Mutating an antibody Fv against a DUF1801 domain-containing protein

The target, a DUF1801 domain-containing protein from Actinomycetota: MDFIERLDEPQRTEIRRVHDLITTVAPDLEVEAGEKIIGYGPYHYRYASGREGDAHLIGLAPRKGSISLYVSCTKDGAYLAESYVDRLPKASIGKSCVRFKRTSDLDLAILRELIAEAARLGPPYVATP

The starting Fv, numbered sequentially along each of VH and VL: VH: DVQLVESGGGLVQPGGSRKLSCAASGFTFSKYDMHWVRQAPEKGLEWVAYINKDGDFIYYADTVKGRFTISRDNPKNTLFLQMTSLRSEDTAMYYCAREDSPKVNFGYYMNVWGAGTTVTVSS VL: DIQLTQSPASLAVSLGQRVTISCRASESDPFFGDHSMQWYQQKPGQPPKLLIYAADILESGVPARFSGSGSGTDFSLNIHPVEEDDIAMYFCQQIGLKYTTFGGGTKLEIK

Here is the predicted structure of the unmutated complex.
Amino acid sequence: MDFIERLDEPQRTEIRRVHDLITTVAPDLEVEAGEKIIGYGPYHYRYASGREGDAHLIGLAPRKGSISLYVSCTKDGAYLAESYVDRLPKASIGKSCVRFKRTSDLDLAILRELIAEAARLGPPYVATP
Amino acid sequence: DVQLVESGGGLVQPGGSRKLSCAASGFTFSKYDMHWVRQAPEKGLEWVAYINKDGDFIYYADTVKGRFTISRDNPKNTLFLQMTSLRSEDTAMYYCAREDSPKVNFGYYMNVWGAGTTVTVSS
Amino acid sequence: DIQLTQSPASLAVSLGQRVTISCRASESDPFFGDHSMQWYQQKPGQPPKLLIYAADILESGVPARFSGSGSGTDFSLNIHPVEEDDIAMYFCQQIGLKYTTFGGGTKLEIK
Repeated sequence: MDFIERLDEPQRTEIRRVHDLITTVAPDLEVEAGEKIIGYGPYHYRYASGREGDAHLIGLAPRKGSISLYVSCTKDGAYLAESYVDRLPKASIGKSCVRFKRTSDLDLAILRELIAEAARLGPPYVATP
Repeated sequence: DVQLVESGGGLVQPGGSRKLSCAASGFTFSKYDMHWVRQAPEKGLEWVAYINKDGDFIYYADTVKGRFTISRDNPKNTLFLQMTSLRSEDTAMYYCAREDSPKVNFGYYMNVWGAGTTVTVSS
Repeated sequence: DIQLTQSPASLAVSLGQRVTISCRASESDPFFGDHSMQWYQQKPGQPPKLLIYAADILESGVPARFSGSGSGTDFSLNIHPVEEDDIAMYFCQQIGLKYTTFGGGTKLEIK
């Protein structure tokens, strides 16, 4: 895909590896490349407040000196990604973002498990009143 | 080119009224949520009001609630802020801002701003 | 309502150095999480200009020496290397479902 091919090394190789992992683990998620980010599993949301928009279940983005993997899913009232803090110790994990410098810092089997669970859970928020 | 142009500022006495306009061009105005944001002299940014693209959801900062009314005229590509019961604390540069979201994935941000119009409430 | 506290209020650094500006939210946004956070640059006499959205996504046309990071309630804007063109005010912003709020601002100077 053109998004990945435009990247400089070493990020091109790293982003391609994570992209291939996502598409292998979650092949049913539609892939949509934006200018800054690759989105996986597009969905539309509308809150009771009147705010609405489009989002993606998973997002993958190169950043200065790092890679951001966005996972919007929640499980049992918490963001899915937060449950992986102890199992991905070299990643900086916020509520919905897993940030790391290189794929060699991660146990890719654990990352695969996160992606698979996100795909199974689906969008974290479907329109509610 | 994408542009927002505010007008209607000026000097106003305390307790007075003023209506600001924001003319949009270079984009489909009716597809975007809009904001008013103000900045008092030598101060930070203060959000004032929000209106969604259809005009049916509106929110205000507590500091202006009940005194200011945001509205839009989509056929005329114009955003408005009707201000009443003006106070010296309302003296500021008033910006209109277009809210956008990325094509792919999440977030909202104000990526288009006007140059602002100044309202001065003299005591 | 969520309040944003920026620090420092002002700073002066040498050209080529690294600047880190902190923004702390009183609580995380329950609906948009880390994606609720933006950073803006404002030069004297100009409207604000978007630098970063969704905590860490660089706006088109913004130099790569700017970056954003953080999660939950603690967010940062990084500038490295600092250039003379970076003399400005910097504001964080959080957008929620019914509210928008800005941090108090940080003035950056070059010494």

All structures and effects on binding were predicted by computation, not measured by experiment.

1. VL S28G/D34N/Y53I was predicted to bind less well than the starting design, which remained the lead. In CDR-L1, S28 had hydrogen-bonded to target K95, a contact glycine did not keep. Position 34 stayed marginal, and framework position 53 lost its faint touch on target K36. The pose also shifted, so the loss could not be pinned on one mutation.

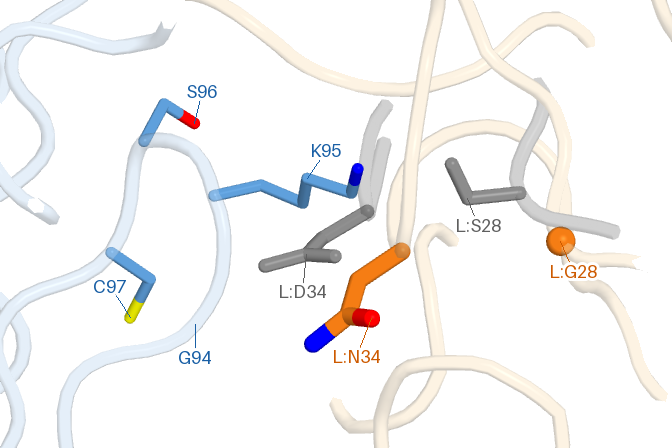
VL S28G and D34N near target G94, K95, S96 and C97, with old side chains gray, new ones orange and target residues blue. Dashes in these pictures mark polar contacts in a single prediction; only those that persist from model to model count as bonds in the text.

2. VL F31R/L58Y left predicted affinity about where it was and was not kept. In CDR-L1, arginine lay against target Y47 as phenylalanine had, suggesting that an aromatic ring was not essential there. Y58 in CDR-L2 gained a backbone hydrogen bond to target K36, while VH N105 lost one to target H56.

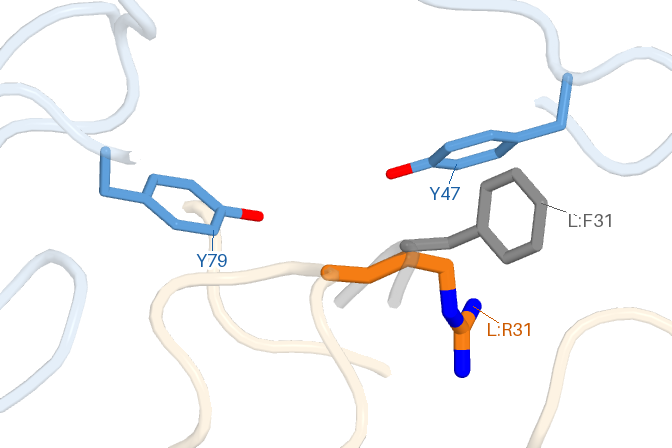
VL F31R with target Y47 and Y79.

3. Computationally, the mutant carrying VH D33E and VL L97D bound comparably to the current lead and did not replace it. The longer acid in CDR-H1 reached target R51 to form a salt bridge. In CDR-L3, D97 still met target Y47 but gave up leucine's packing and backbone hydrogen bond with R51. Gain and loss may have cancelled.

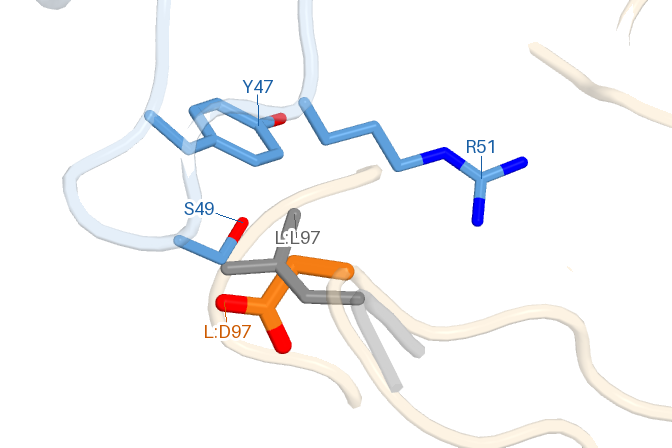
VL L97D with target Y47, S49 and R51.

4. With VL D56A/I95V, predicted binding was impaired, and the lead stood. D56 in CDR-L2 had formed salt bridges with target R63 and R99 and hydrogen bonds with target S68 and Y70. Alanine, lacking a carboxylate, kept none of these. Since position 95 in CDR-L3 only grazed target R51 either way, removing the acid from this basic patch was the likelier cause.

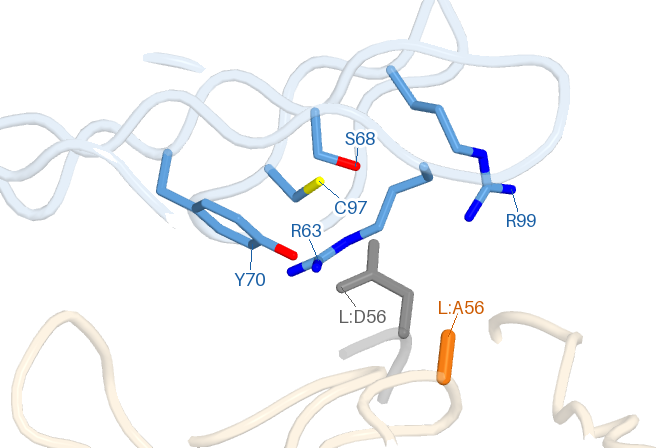
VL D56A with target R63, S68, Y70 and R99.

5. The predicted effect of VH E99D with VL E59D was strongly unfavorable, and the mutant was dropped. E99 in CDR-H3 had formed a salt bridge with target R51, whereas E59 in CDR-L2 had only brushed target K36. Aspartate, one methylene shorter, may have failed to reach R51, but the complex could not be modelled reliably enough to tell.

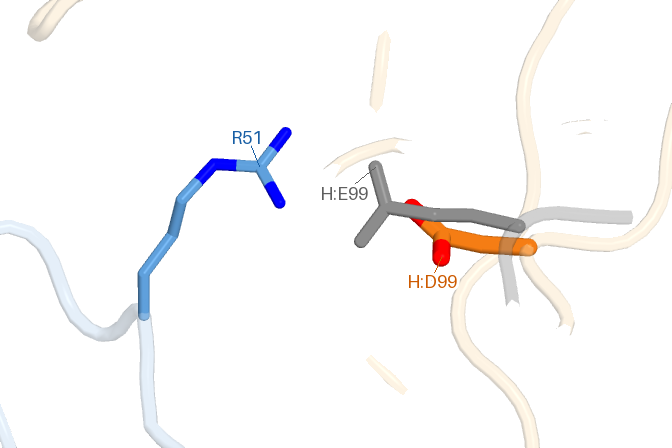
VH E99D near target R51, with the mutant laid onto the earlier design's pose.

6. VH V104T with VL I95L/L97P weakened predicted affinity and was set aside. V104 in CDR-H3 had rested against target E32, G34, I37 and H56; threonine, similar in shape but more polar, retained only I37. In CDR-L3, P97 kept the backbone hydrogen bond to target R51 but lost the packing against it and target Y47, while position 95 stayed peripheral. Reduced nonpolar contact was a plausible explanation.

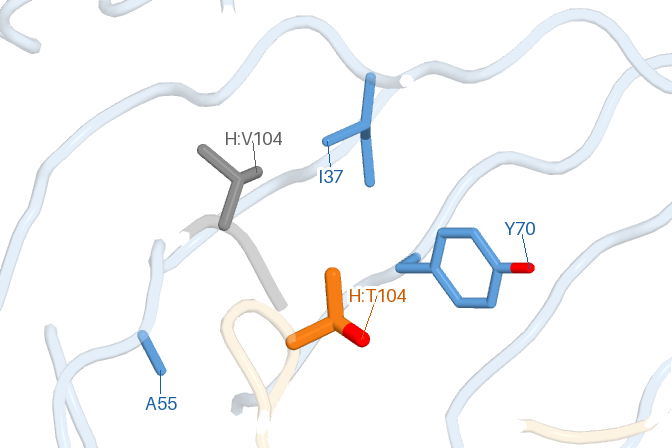
VH V104T with target I37, A55 and Y70, with the old binder laid onto the new pose.

7. In the model, VH F57Y/N105P with VL L58G bound better than the current lead and replaced it. Y57 in CDR-H2 covered target S49 and G50 as phenylalanine had. P105 exchanged asparagine's contacts with target I37 and H56 for packing against target Y70, which VH V104 now also reached. G58 gained a backbone hydrogen bond to target K36. Proline may have steadied CDR-H3, but no mutation could be credited alone.

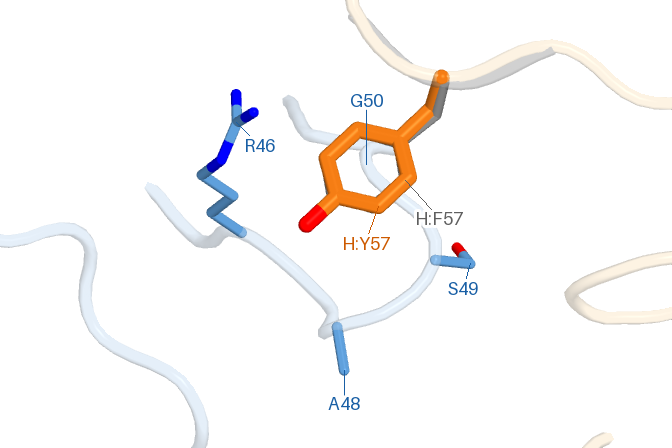
VH F57Y with target R46, A48, S49 and G50, with the old binder laid onto the new pose.

8. VH D33G with VL G96F impaired predicted binding and was not adopted. Position 33 had no persistent target contact before or after, and position 96 in CDR-L3 lost only a slight touch on target R51. VH V104 also left target I37. These small changes explained little, although adding or removing a glycine can alter a loop's shape.

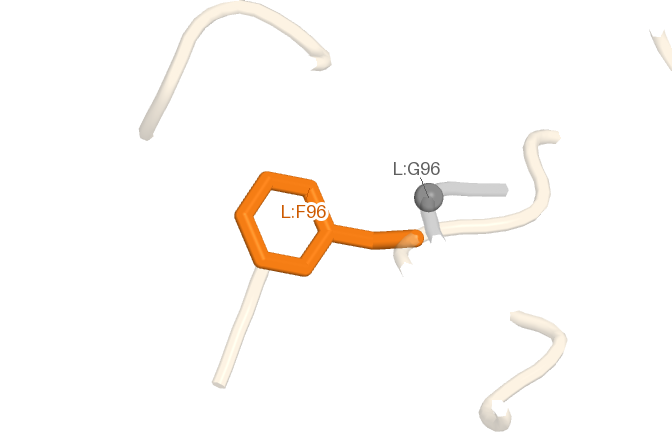
VL G96F, with no target residue close enough to be drawn.

9. VH Y57F/P105G had essentially no predicted effect on binding, so Y57 and P105 stayed. Either ring at 57 lay over target S49 and G50, suggesting that the hydroxyl mattered little. G105 lost proline's contact with target Y70, but VH V104 regained target E32 and G34. CDR-H3 apparently had more than one comparable way to sit.

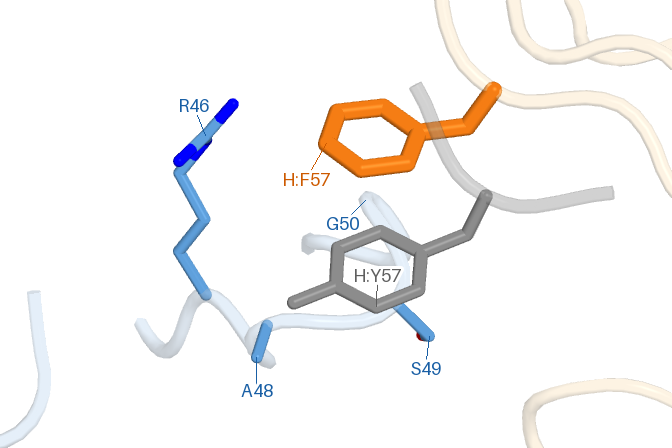
VH Y57F with target R46, A48, S49 and G50.

10. VH F106I with VL L97D improved predicted affinity and became the current lead. In CDR-H3, isoleucine kept phenylalanine's contact with target A55 and traded target S72 for Y45, an aromatic surface suited to a nonpolar partner. D97 moved from target Y47 to S49 and made a backbone hydrogen bond to target R51, which also gained a salt bridge from VH D33. L97D had brought no net gain in mutant 3, hinting at a role for I106, though the backgrounds differed.

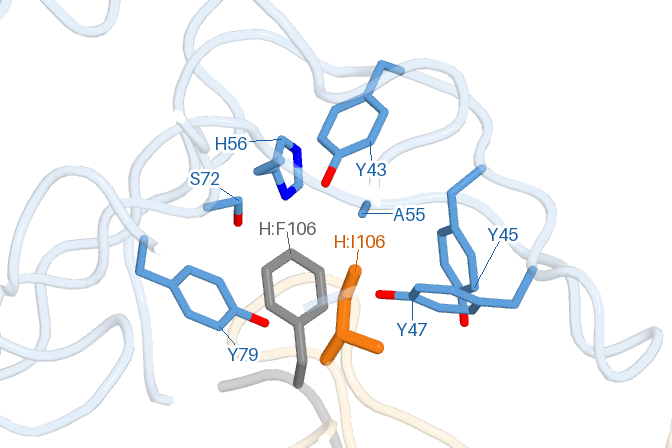
VH F106I with target Y45, A55 and S72.

11. By calculation, VH P102D/P105M/I106M bound far less well than the current lead and was discarded. Position 102 remained barely within reach of target D54, but now carried the same charge. M105 kept target Y70 and added I37, while M106 kept target Y45 but lost A55. VH K103 lost its salt bridge to target E32. Replacing both prolines may have loosened CDR-H3, although glycine at 105 had been tolerated.

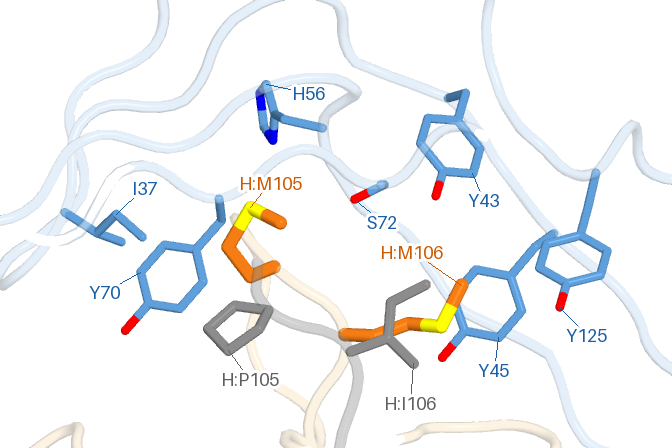
VH P105M and I106M with target I37, Y45, H56 and Y70.

12. For VH Y59Q with VL G33Y/D34T, the prediction was a large impairment, and the lead was unchanged. Y59 in CDR-H2 had hydrogen-bonded to the backbone of target S49, a contact the shorter glutamine did not maintain. In CDR-L1, Y33 met target Y70, and T34 lay against target K95 but lost aspartate's salt bridge to target R99. The pose shifted, and the new packing apparently did not repay the lost polar contacts.

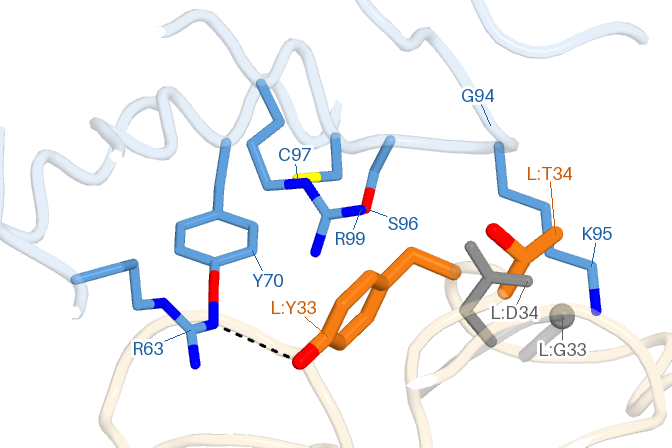
VL G33Y and D34T with target Y70, K95 and R99.

13. The predicted effect of VL F31Q/D97L was favorable, and this mutant took over as the current lead. Q31 kept the backbone hydrogen bond to target Y79, added another through its side-chain amide, and leaned against target Y47. The restored L97 also met Y47 and made backbone hydrogen bonds to target S49 and R51. Better coverage of Y47 and the new bond to Y79 may both have helped.

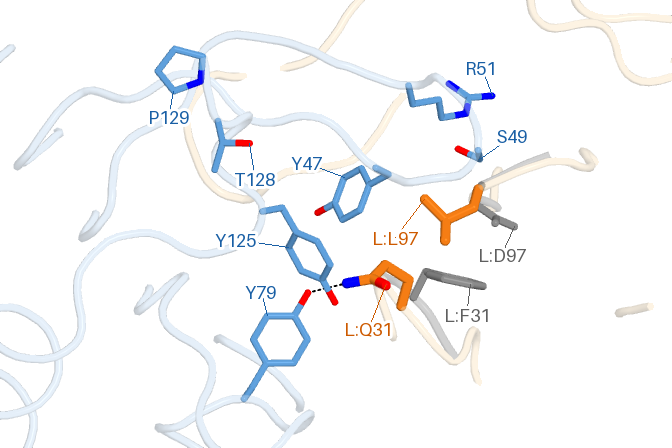
VL F31Q and D97L with target Y47, S49, R51 and Y79.

14. VH Y59F/K103R with VL L97P greatly weakened predicted affinity and was not carried forward. F59 still touched target S49 but had no hydroxyl to bond with its backbone. K103 in CDR-H3 had formed a salt bridge with target E32 and lain along target D54, A55 and H56; arginine, despite its equal charge, held only H56. P97 lost target Y47 and the backbone bond to S49. Any of these losses could have contributed.

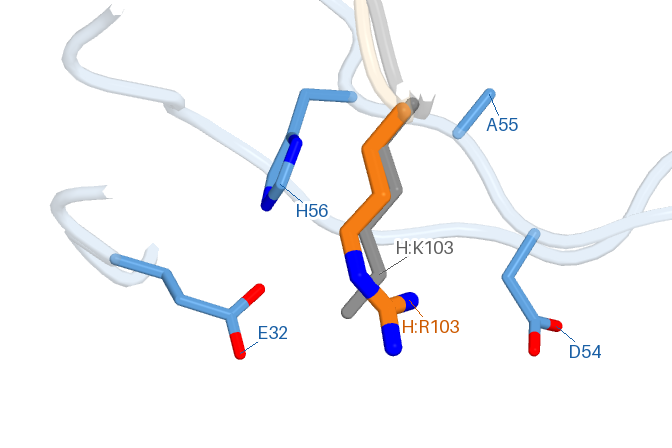
VH K103R with target E32, D54, A55 and H56.

15. In silico, VH I106R/Y108F bound about as well as the current lead, which was retained. R106 kept isoleucine's contacts with target Y45 and A55 and added a hydrogen bond to Y45. F108, also in CDR-H3, lost tyrosine's hydrogen bond to Y45 but nestled among target Y45, Y47 and R51. The ring at 108 seemed to matter more than the hydroxyl, although R106 may have compensated.

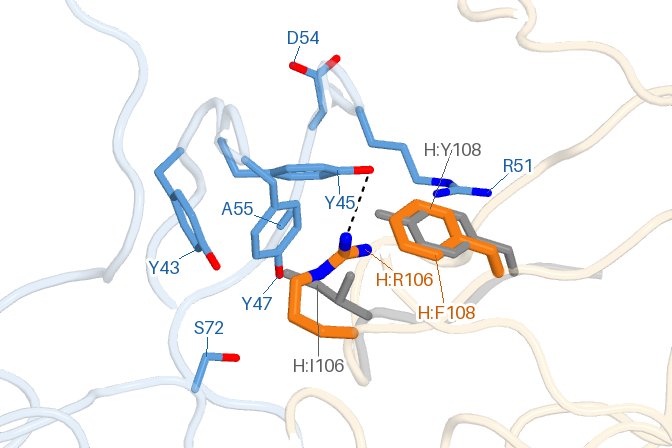
VH I106R and Y108F with target Y45, Y47, R51 and A55.

16. VH S101R/Y108E with VL H35I severely impaired predicted binding and was rejected. R101 in CDR-H3 gained a hydrogen bond to the backbone of target E52, and I35 in CDR-L1 met target Y70 as histidine had. E108 formed a salt bridge with target R51 but gave up the ring's packing and the hydrogen bond to target Y45. Charge pairing probably could not replace an aromatic ring here, though the mutation was not isolated.

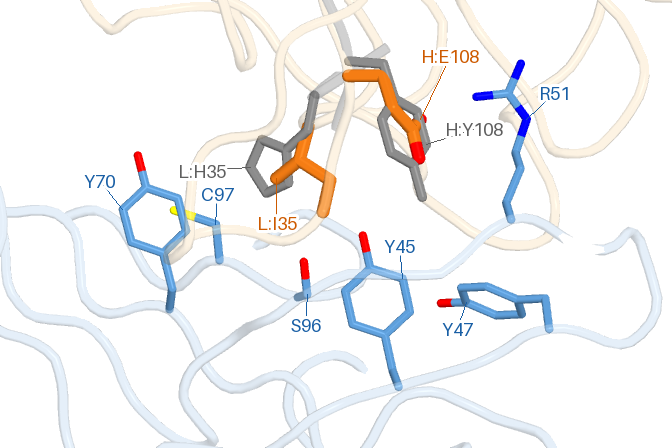
VH Y108E and VL H35I with target Y45, Y47, R51 and Y70.

The best design was mutant 13, which carried VH F57Y/N105P/F106I and VL F31Q/L58G and was predicted to bind far better than the starting Fv: VH: DVQLVESGGGLVQPGGSRKLSCAASGFTFSKYDMHWVRQAPEKGLEWVAYINKDGDYIYYADTVKGRFTISRDNPKNTLFLQMTSLRSEDTAMYYCAREDSPKVPIGYYMNVWGAGTTVTVSS VL: DIQLTQSPASLAVSLGQRVTISCRASESDPQFGDHSMQWYQQKPGQPPKLLIYAADIGESGVPARFSGSGSGTDFSLNIHPVEEDDIAMYFCQQIGLKYTTFGGGTKLEIK

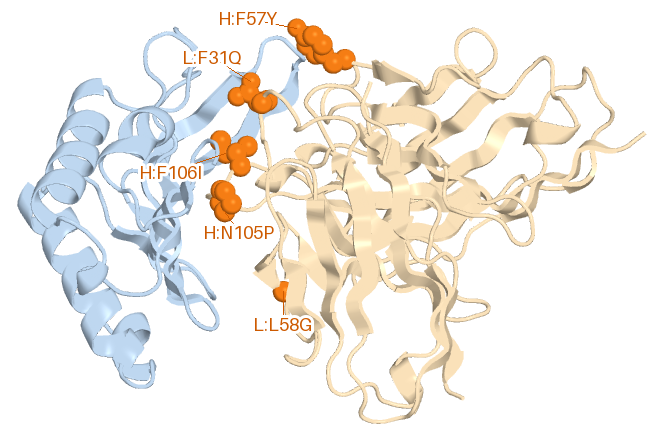
The final complex, with the target pale blue, the binder pale orange and the side chains that differ from the start as orange spheres.

On this target, the predictions favored a binder that surrounded the stretch from Y45 to E52. Target R51 was met by glutamate at VH 99 and aromatic rings at VH 50 and 108, and target E52 by lysine at VH 53. Target S49 and G50 suited either phenylalanine or tyrosine at VH 57, with tyrosine at VH 59 bonding to the S49 backbone. Target Y47 and Y79 were served by leucine at VL 97 and glutamine at VL 31. In CDR-H3, the favored arrangement placed lysine at 103 against target E32, valine at 104 and proline at 105 against target Y70, and isoleucine at 106 against target Y45 and A55, though glycine at 105 and arginine at 106 appeared in comparable mutants. The basic patch at target R63 and R99 favored aspartate at VL 56.

The predictions disfavored mutants that shortened VH E99, removed the acid at VL 56 or 34, replaced VH Y59, K103 or V104, put proline at VL 97, or exchanged the ring at VH 108 for an acid. Each was tried alongside other mutations, so these cautions remain inferences.